# Mutations in an antibody Fv against a CDGSH-type iron-binding zinc finger

Target, from Sphingobacteriaceae (residues unprefixed): MATTKLTINNNGSVKIEGDFEIVDMQGNNYGLQGRTVLSVCRCGLSANKPFCDGSHKGHFEHNAIAFDLPPKKV

Starting Fv (heavy chain H:, light chain L:, each numbered sequentially): VH: QVQLQESGAELMKPGASVKLSCKTSGYTFTKYYMEWLKQRPGHGLEWVGEINPYYGLTKYNEKFKGRATFTADTSSNMAYMQLSSLTTEDSAIYYCARSYTLNGYYEMYWGQGTSVTVSS VL: DIVMTQSPSSLSVSAGEKVTLSCKSSQSLYDDDLGIKGLAWYQQKPGQAPKLLIYGASYRYSGVPDRFTGSGSGTDFTLTISSVQAEDLAVYYCQNFLSIVPTFGAGTKLELK

Modelled complex:
Amino acid sequence: MATTKLTINNNGSVKIEGDFEIVDMQGNNYGLQGRTVLSVCRCGLSANKPFCDGSHKGHFEHNAIAFDLPPKKV
Amino acid sequence: QVQLQESGAELMKPGASVKLSCKTSGYTFTKYYMEWLKQRPGHGLEWVGEINPYYGLTKYNEKFKGRATFTADTSSNMAYMQLSSLTTEDSAIYYCARSYTLNGYYEMYWGQGTSVTVSS
Amino acid sequence: DIVMTQSPSSLSVSAGEKVTLSCKSSQSLYDDDLGIKGLAWYQQKPGQAPKLLIYGASYRYSGVPDRFTGSGSGTDFTLTISSVQAEDLAVYYCQNFLSIVPTFGAGTKLELK
């Protein structure tokens, strides 16, 4: 199996690679048209949410550096 | 059928302002960016800027800083560009163009263009 | 701003010939957020607006004949017309749509001998 990988791009989207579904709150699938790689909006400005349409350019700044979440509680 | 109907030719004097319109039909106006571009003979194509009609989100080429203003009226599906403080260097054909970029896809559909002539 | 350099500036050919147009960018044209090479090709016939031919360096837009082929990556891109026809006589522009300020090449004028 290939692991589904999410990459947080600086100043940009979340890129998703692998085998996945994207659903709305009712559980209905967004049509991915066979894509196994796609990008989801982080900036809140896409006119076609949840997908990236490039609206982040010049309007969104974030330098994504990975860090650990706090330990899970038992 | 997608249509972009641009306003008619403009004859202007230096220092004036011009407002160009782009009437759209045949598609969902708020799902696409509207681009504005300038073409002069011998100078090729220049991007003036863009507006996202959904949020009114604008970007301008700094070359037109402070002189270009974009608006969009979602009730009438109209986009506008106002260009102020005209000089003879502003004489050109101006295009509105609908652009769409989404996850590996891109398209750009151009209006017919509006001729602007600035002369003393 | 990304500078787009096209060559040649003009080209005279006979009908049926294969032509290759060059476009070079001052920076690499891949957009990881949009999953696409940020390079498009346009055709502009006299008195008409430009029309999109190729996006993402190599994808033909709907309705574009198979004789138009885009290729390239990084900073070097080409448009090939495998057998030029009379209706292909136009100016061809490449565009970077990747950056905050999109930029165009100066164009290549294709003429019939």

All structures and effects described here were predicted by computation, not measured.

## H:K31W

H:K31, in CDR-H1, hydrogen-bonded to N48 through its backbone. In the tryptophan variant, the predicted interaction was weakened, and the starting design remained the template. The backbone bond survived, but the indole added no contact, and H:N103 no longer packed against S39.

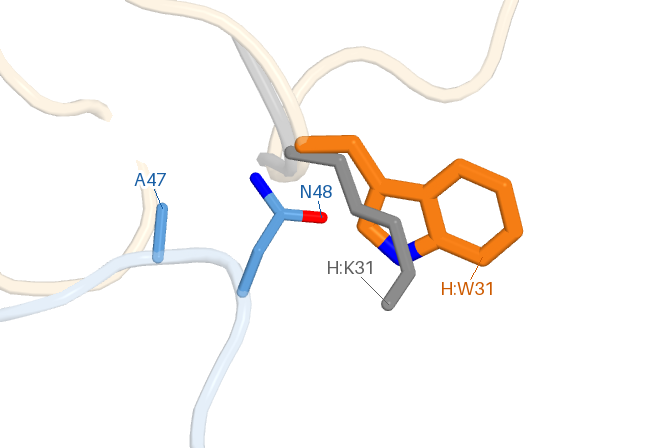
H:K31W near A47 and N48, with the old side chain gray, the new one orange and target residues blue. Only one of the repeated predictions is pictured each time, with dashes for its possible hydrogen bonds; a bond that most other predictions lack is treated as absent in the text.

## H:K31R

Arginine replaced the same lysine beside N48. This mutant was predicted to associate about as readily as the template and was not retained. Its side chain lay against N48 and hydrogen-bonded to it, without evident benefit.

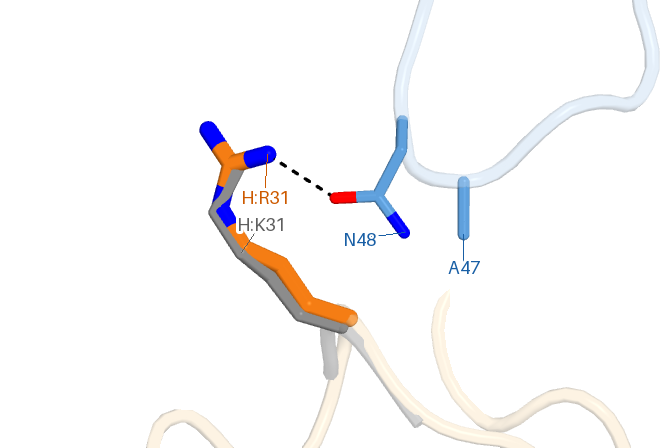
H:K31R near A47 and N48.

## H:N103Q+L:G35N

H:N103, in CDR-H3, rested against L38 and S39 and formed hydrogen bonds involving R35 and S39; L:G35, in CDR-L1, had no lasting contact. The double mutant was predicted to grip more tightly and became the template.

The longer glutamine kept those contacts and reached the C52 backbone, while L:N35 hydrogen-bonded to S39. L:D32 exchanged its side-chain bond to N9 for backbone bonds to N9 and S39. Either new amide could have helped by satisfying polar groups here.

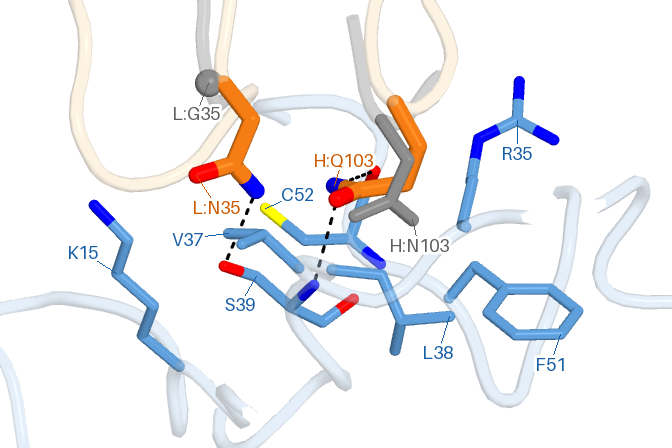
H:N103Q+L:G35N near R35, L38, S39 and C52.

## L:D33R

L:D33, in CDR-L1, hydrogen-bonded to N9, S13 and H56, and through its backbone to S39. Arginine produced a large loss in predicted binding, and no reliable complex emerged. A long, positive donor was probably a poor substitute for a compact acceptor.

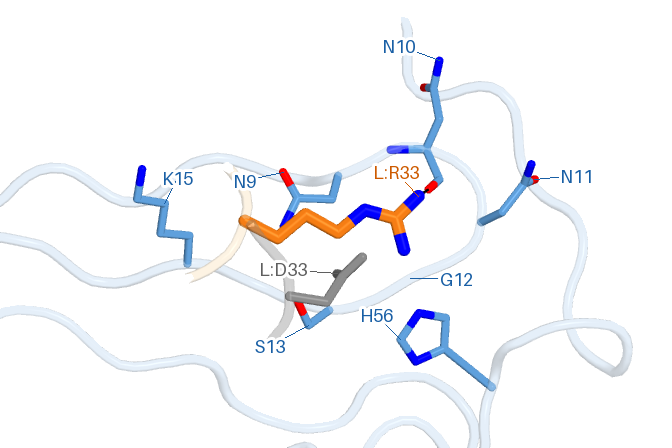
L:D33R near N9, S13 and H56.

## H:Y33D+H:L57G+H:Y100F+L:D31T

H:Y33 hydrogen-bonded to S55, H:L57 lay against L45 and H59, H:Y100 grazed N48, and L:D31 formed a salt bridge with K57. In the combined variant, the modelled interaction was greatly weakened. Its placement was too uncertain to interpret, and no single mutation could be blamed.

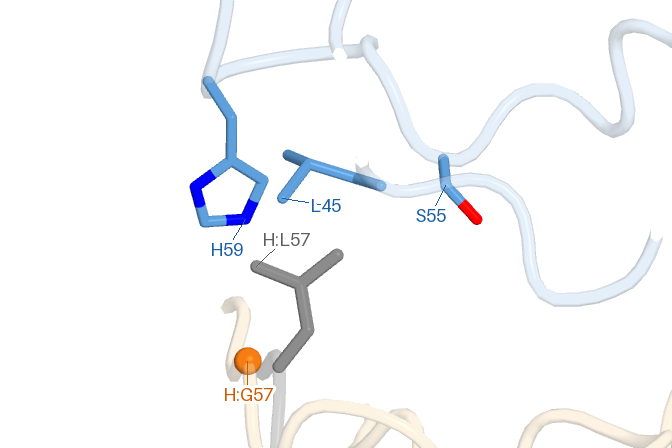
H:L57G, one of this mutant's changes, near L45, S55 and H59.

## L:D31W+L:L34T

In CDR-L1, L:D31 paired with K57, and L:L34 covered C52, D53 and G54. The mutant was predicted to associate far less readily than the template. Tryptophan found no stable partner, threonine lay against V37 and L38 instead, and L:D32 lost its K15 salt bridge and backbone bonds. Either mutation might have unsettled the loop.

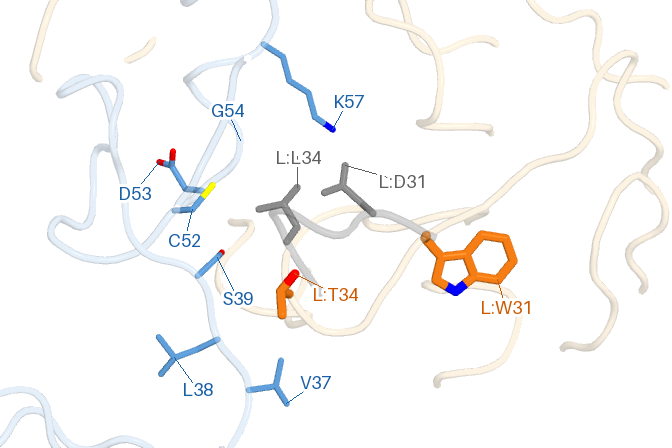
L:D31W+L:L34T near V37, L38, C52, D53, G54 and K57.

## H:L57G

The CDR-H2 leucine touching L45 and H59 was now changed alone. The glycine form was predicted to grip less tightly. It made no persistent contact, suggesting that the nonpolar packing mattered. The loss was smaller than in the earlier combination, so the other mutations there had probably contributed.

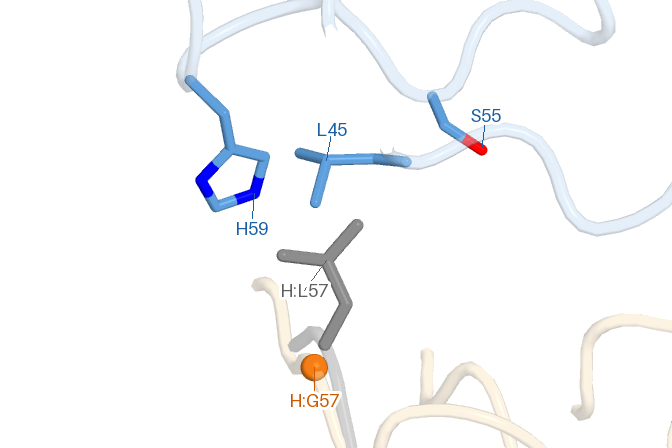
H:L57G near L45, S55 and H59.

## L:L98Q

L:L98, in CDR-L3, hydrogen-bonded to K57 through its backbone. Glutamine produced a gain in predicted binding and entered the template. The backbone bond persisted, and nearby L:I100 now leaned against K57. Since the glutamine side chain gained no contact, the benefit may have been indirect.

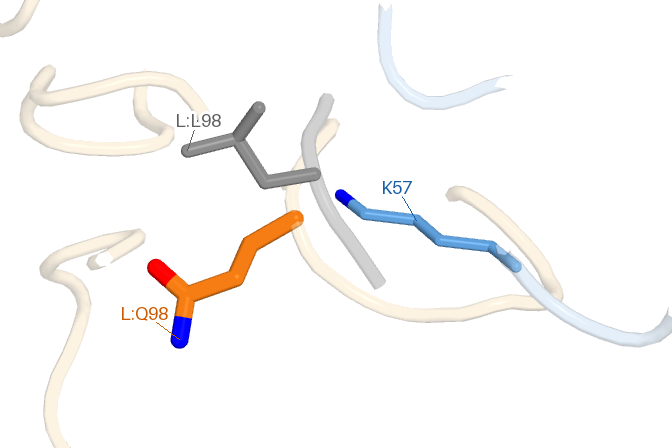
L:L98Q beside K57.

## L:D33L

Leucine replaced the aspartate bonded to N9, S13 and H56. In this variant, the computed interaction was greatly weakened. Leucine touched N9, G12 and H56 but could make no side-chain hydrogen bonds. L:D32 also lost its backbone bonds, and L:N35 its bond to S39. Similar size evidently did not compensate for lost polarity.

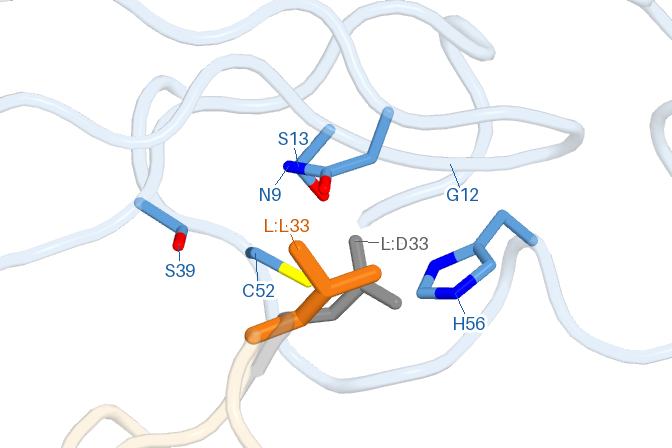
L:D33L near N9, G12, S13 and H56.

## L:D33Q+L:L34D

These mutations changed both that aspartate and the leucine covering C52 to G54. The mutant was predicted to associate far less readily and had no dependable binding arrangement. Removing the charge at L:33 or placing one near D53 could each have been costly.

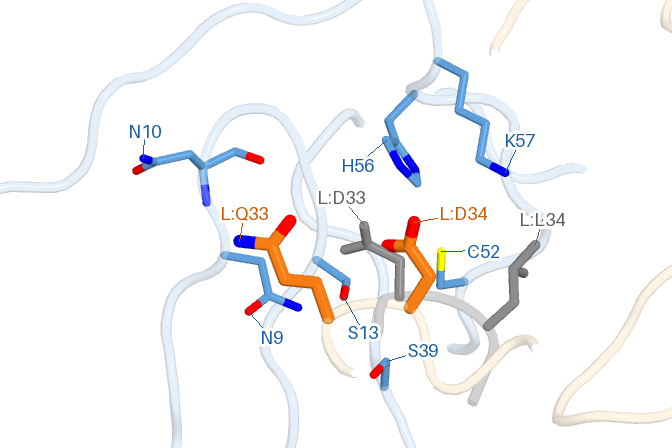
L:D33Q+L:L34D, overlaid on the earlier design's pose, near N9, S13, C52 and H56.

## L:L34F

The leucine over C52, D53 and G54 was changed alone. The phenylalanine form was predicted to grip far less tightly. The ring met D53, G54 and K57 but not C52, and L:D33 lost its S13 packing and its backbone bond to S39. Despite new contacts elsewhere, the result suggested that this site required leucine's shape as well as its nonpolar character.

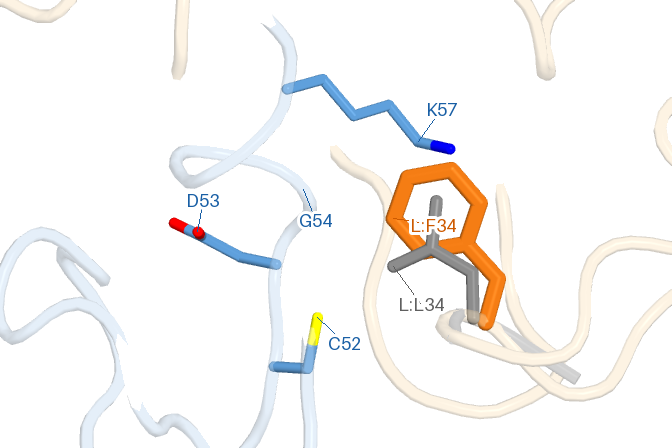
L:L34F near C52, D53, G54 and K57.

## H:T58D+L:D33Y

H:T58, in CDR-H2, made a backbone hydrogen bond to H59, while L:D33 engaged N9, S13 and H56. Together, the mutations produced a large loss in predicted binding. H:D58 only brushed H59. Tyrosine lay against N9, G12 and H56 and bonded to the N10 backbone, but did not reproduce the aspartate's side-chain bonds, a plausible source of the loss.

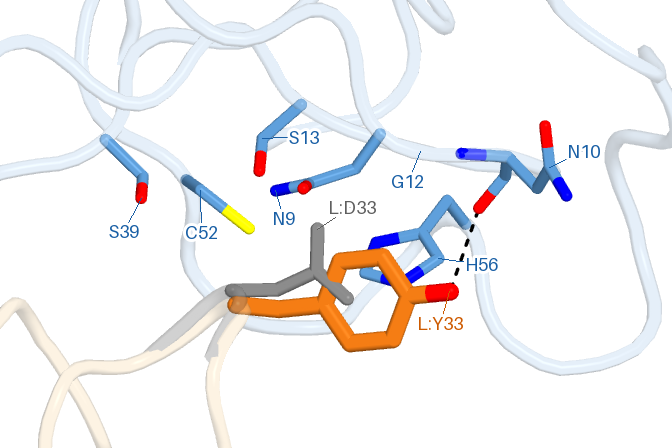
L:D33Y, from H:T58D+L:D33Y, near N9, N10, G12 and H56.

## H:T58S+L:D33E

The same positions, facing H59 and the N9, S13 and H56 cluster, received conservative replacements. In this variant, the predicted interaction was greatly weakened. Serine lost the H59 bond. Glutamate still bonded to S13 and H56, but L:D32 lost its backbone bonds and L:N35 its bond to S39. The extra methylene may have displaced the loop, although its effect was not isolated.

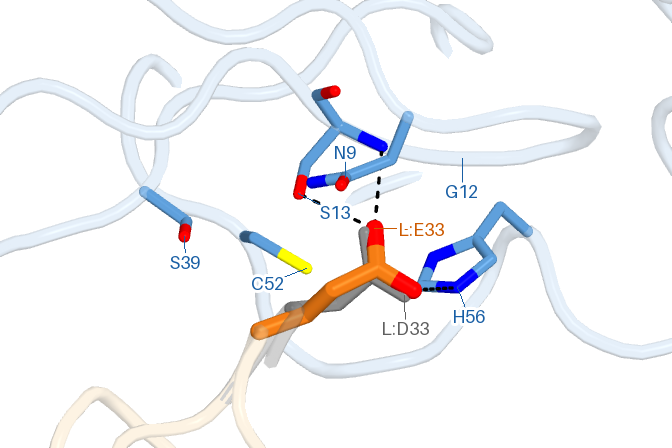
L:D33E, from H:T58S+L:D33E, near N9, S13, S39 and H56.

## H:Y54T+L:D33E

The same glutamate mutation was paired with replacement of H:Y54, a CDR-H2 residue in marginal contact with A47. The mutant was predicted to associate less readily than the template. Threonine lost touch with the target. Glutamate kept all the aspartate's hydrogen-bond partners, yet the same L:D32 and L:N35 bonds disappeared, again suggesting that side-chain length mattered.

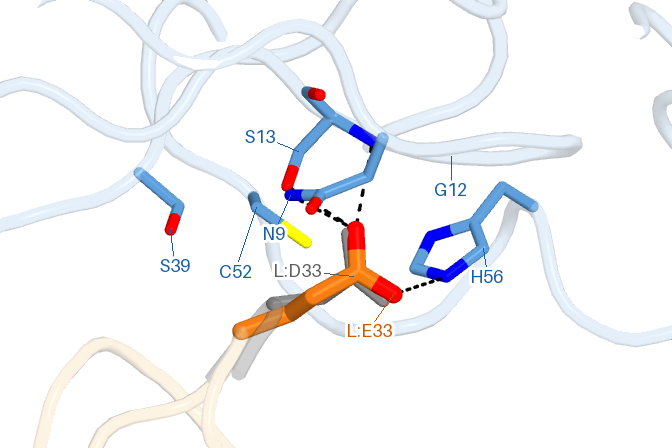
L:D33E, from H:Y54T+L:D33E, near N9, S13, S39 and H56.

## H:K31R+H:N52Q+H:K59F+L:P102H

H:K31 bonded to N48 through its backbone. In CDR-H2, H:N52 skimmed L45, A47 and S55, and H:K59 rested against H59. L:P102, in CDR-L3, had no regular contact. This form was predicted to grip more tightly and became the template.

H:Q52 hydrogen-bonded to S55 and the L45 backbone and packed against A47. H:R31 added a bond to N48, H:F59 lay over G58, and L:H102 made no sustained contact. H:Y33 gained packing with S55, while H:T58 lost its H59 bond. Because H:K31R alone had been neutral, glutamine's longer reach was a plausible explanation, but it was never tested separately.

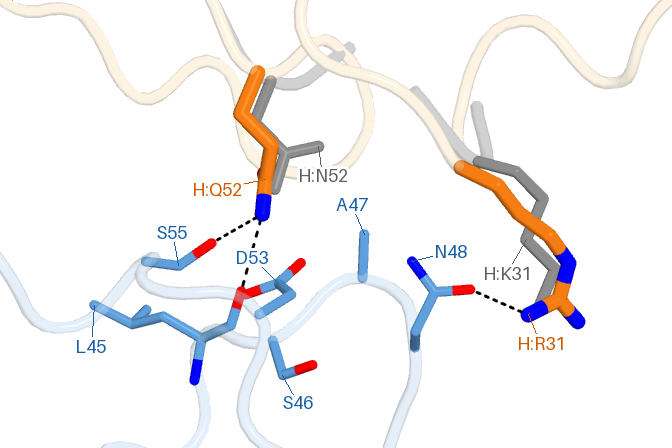
H:N52Q and H:K31R near L45, A47, N48 and S55.

## The design with H:K31R+H:N52Q+H:K59F+H:N103Q+L:G35N+L:L98Q+L:P102H

This was the best design overall, with a confidently modelled interface and far stronger predicted binding than the start.

Final Fv: VH: QVQLQESGAELMKPGASVKLSCKTSGYTFTRYYMEWLKQRPGHGLEWVGEIQPYYGLTFYNEKFKGRATFTADTSSNMAYMQLSSLTTEDSAIYYCARSYTLQGYYEMYWGQGTSVTVSS VL: DIVMTQSPSSLSVSAGEKVTLSCKSSQSLYDDDLNIKGLAWYQQKPGQAPKLLIYGASYRYSGVPDRFTGSGSGTDFTLTISSVQAEDLAVYYCQNFQSIVHTFGAGTKLELK

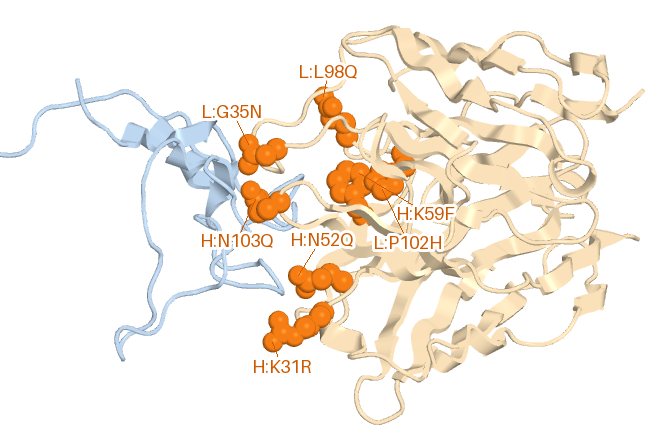
The final complex, with the target pale blue, the binder pale orange and mutated side chains as orange spheres.

## What the predictions favored

The clearest preferences lay in CDR-L1: a short carboxylate at L:33 for N9, S13 and H56, and leucine at L:34 over C52 to G54. Every mutant altering either had weaker predicted binding. Positive or nonpolar residues at L:33 and an aromatic ring at L:34 were the clearest things to avoid. The flanking aspartates, L:D31 and L:D32, complemented K57 and K15, though neither was tested alone.

Elsewhere, the predictions favored leucine over glycine at H:57, against L45 and H59, and lysine or arginine over tryptophan at H:31. Glutamine at L:98 helped alone. Amides at H:103 and L:35, facing S39, and at H:52, reaching L45 and S55, were favored as parts of combinations. Overall, the models rewarded added polar contacts that left the CDR-L1 hydrogen-bond network in place.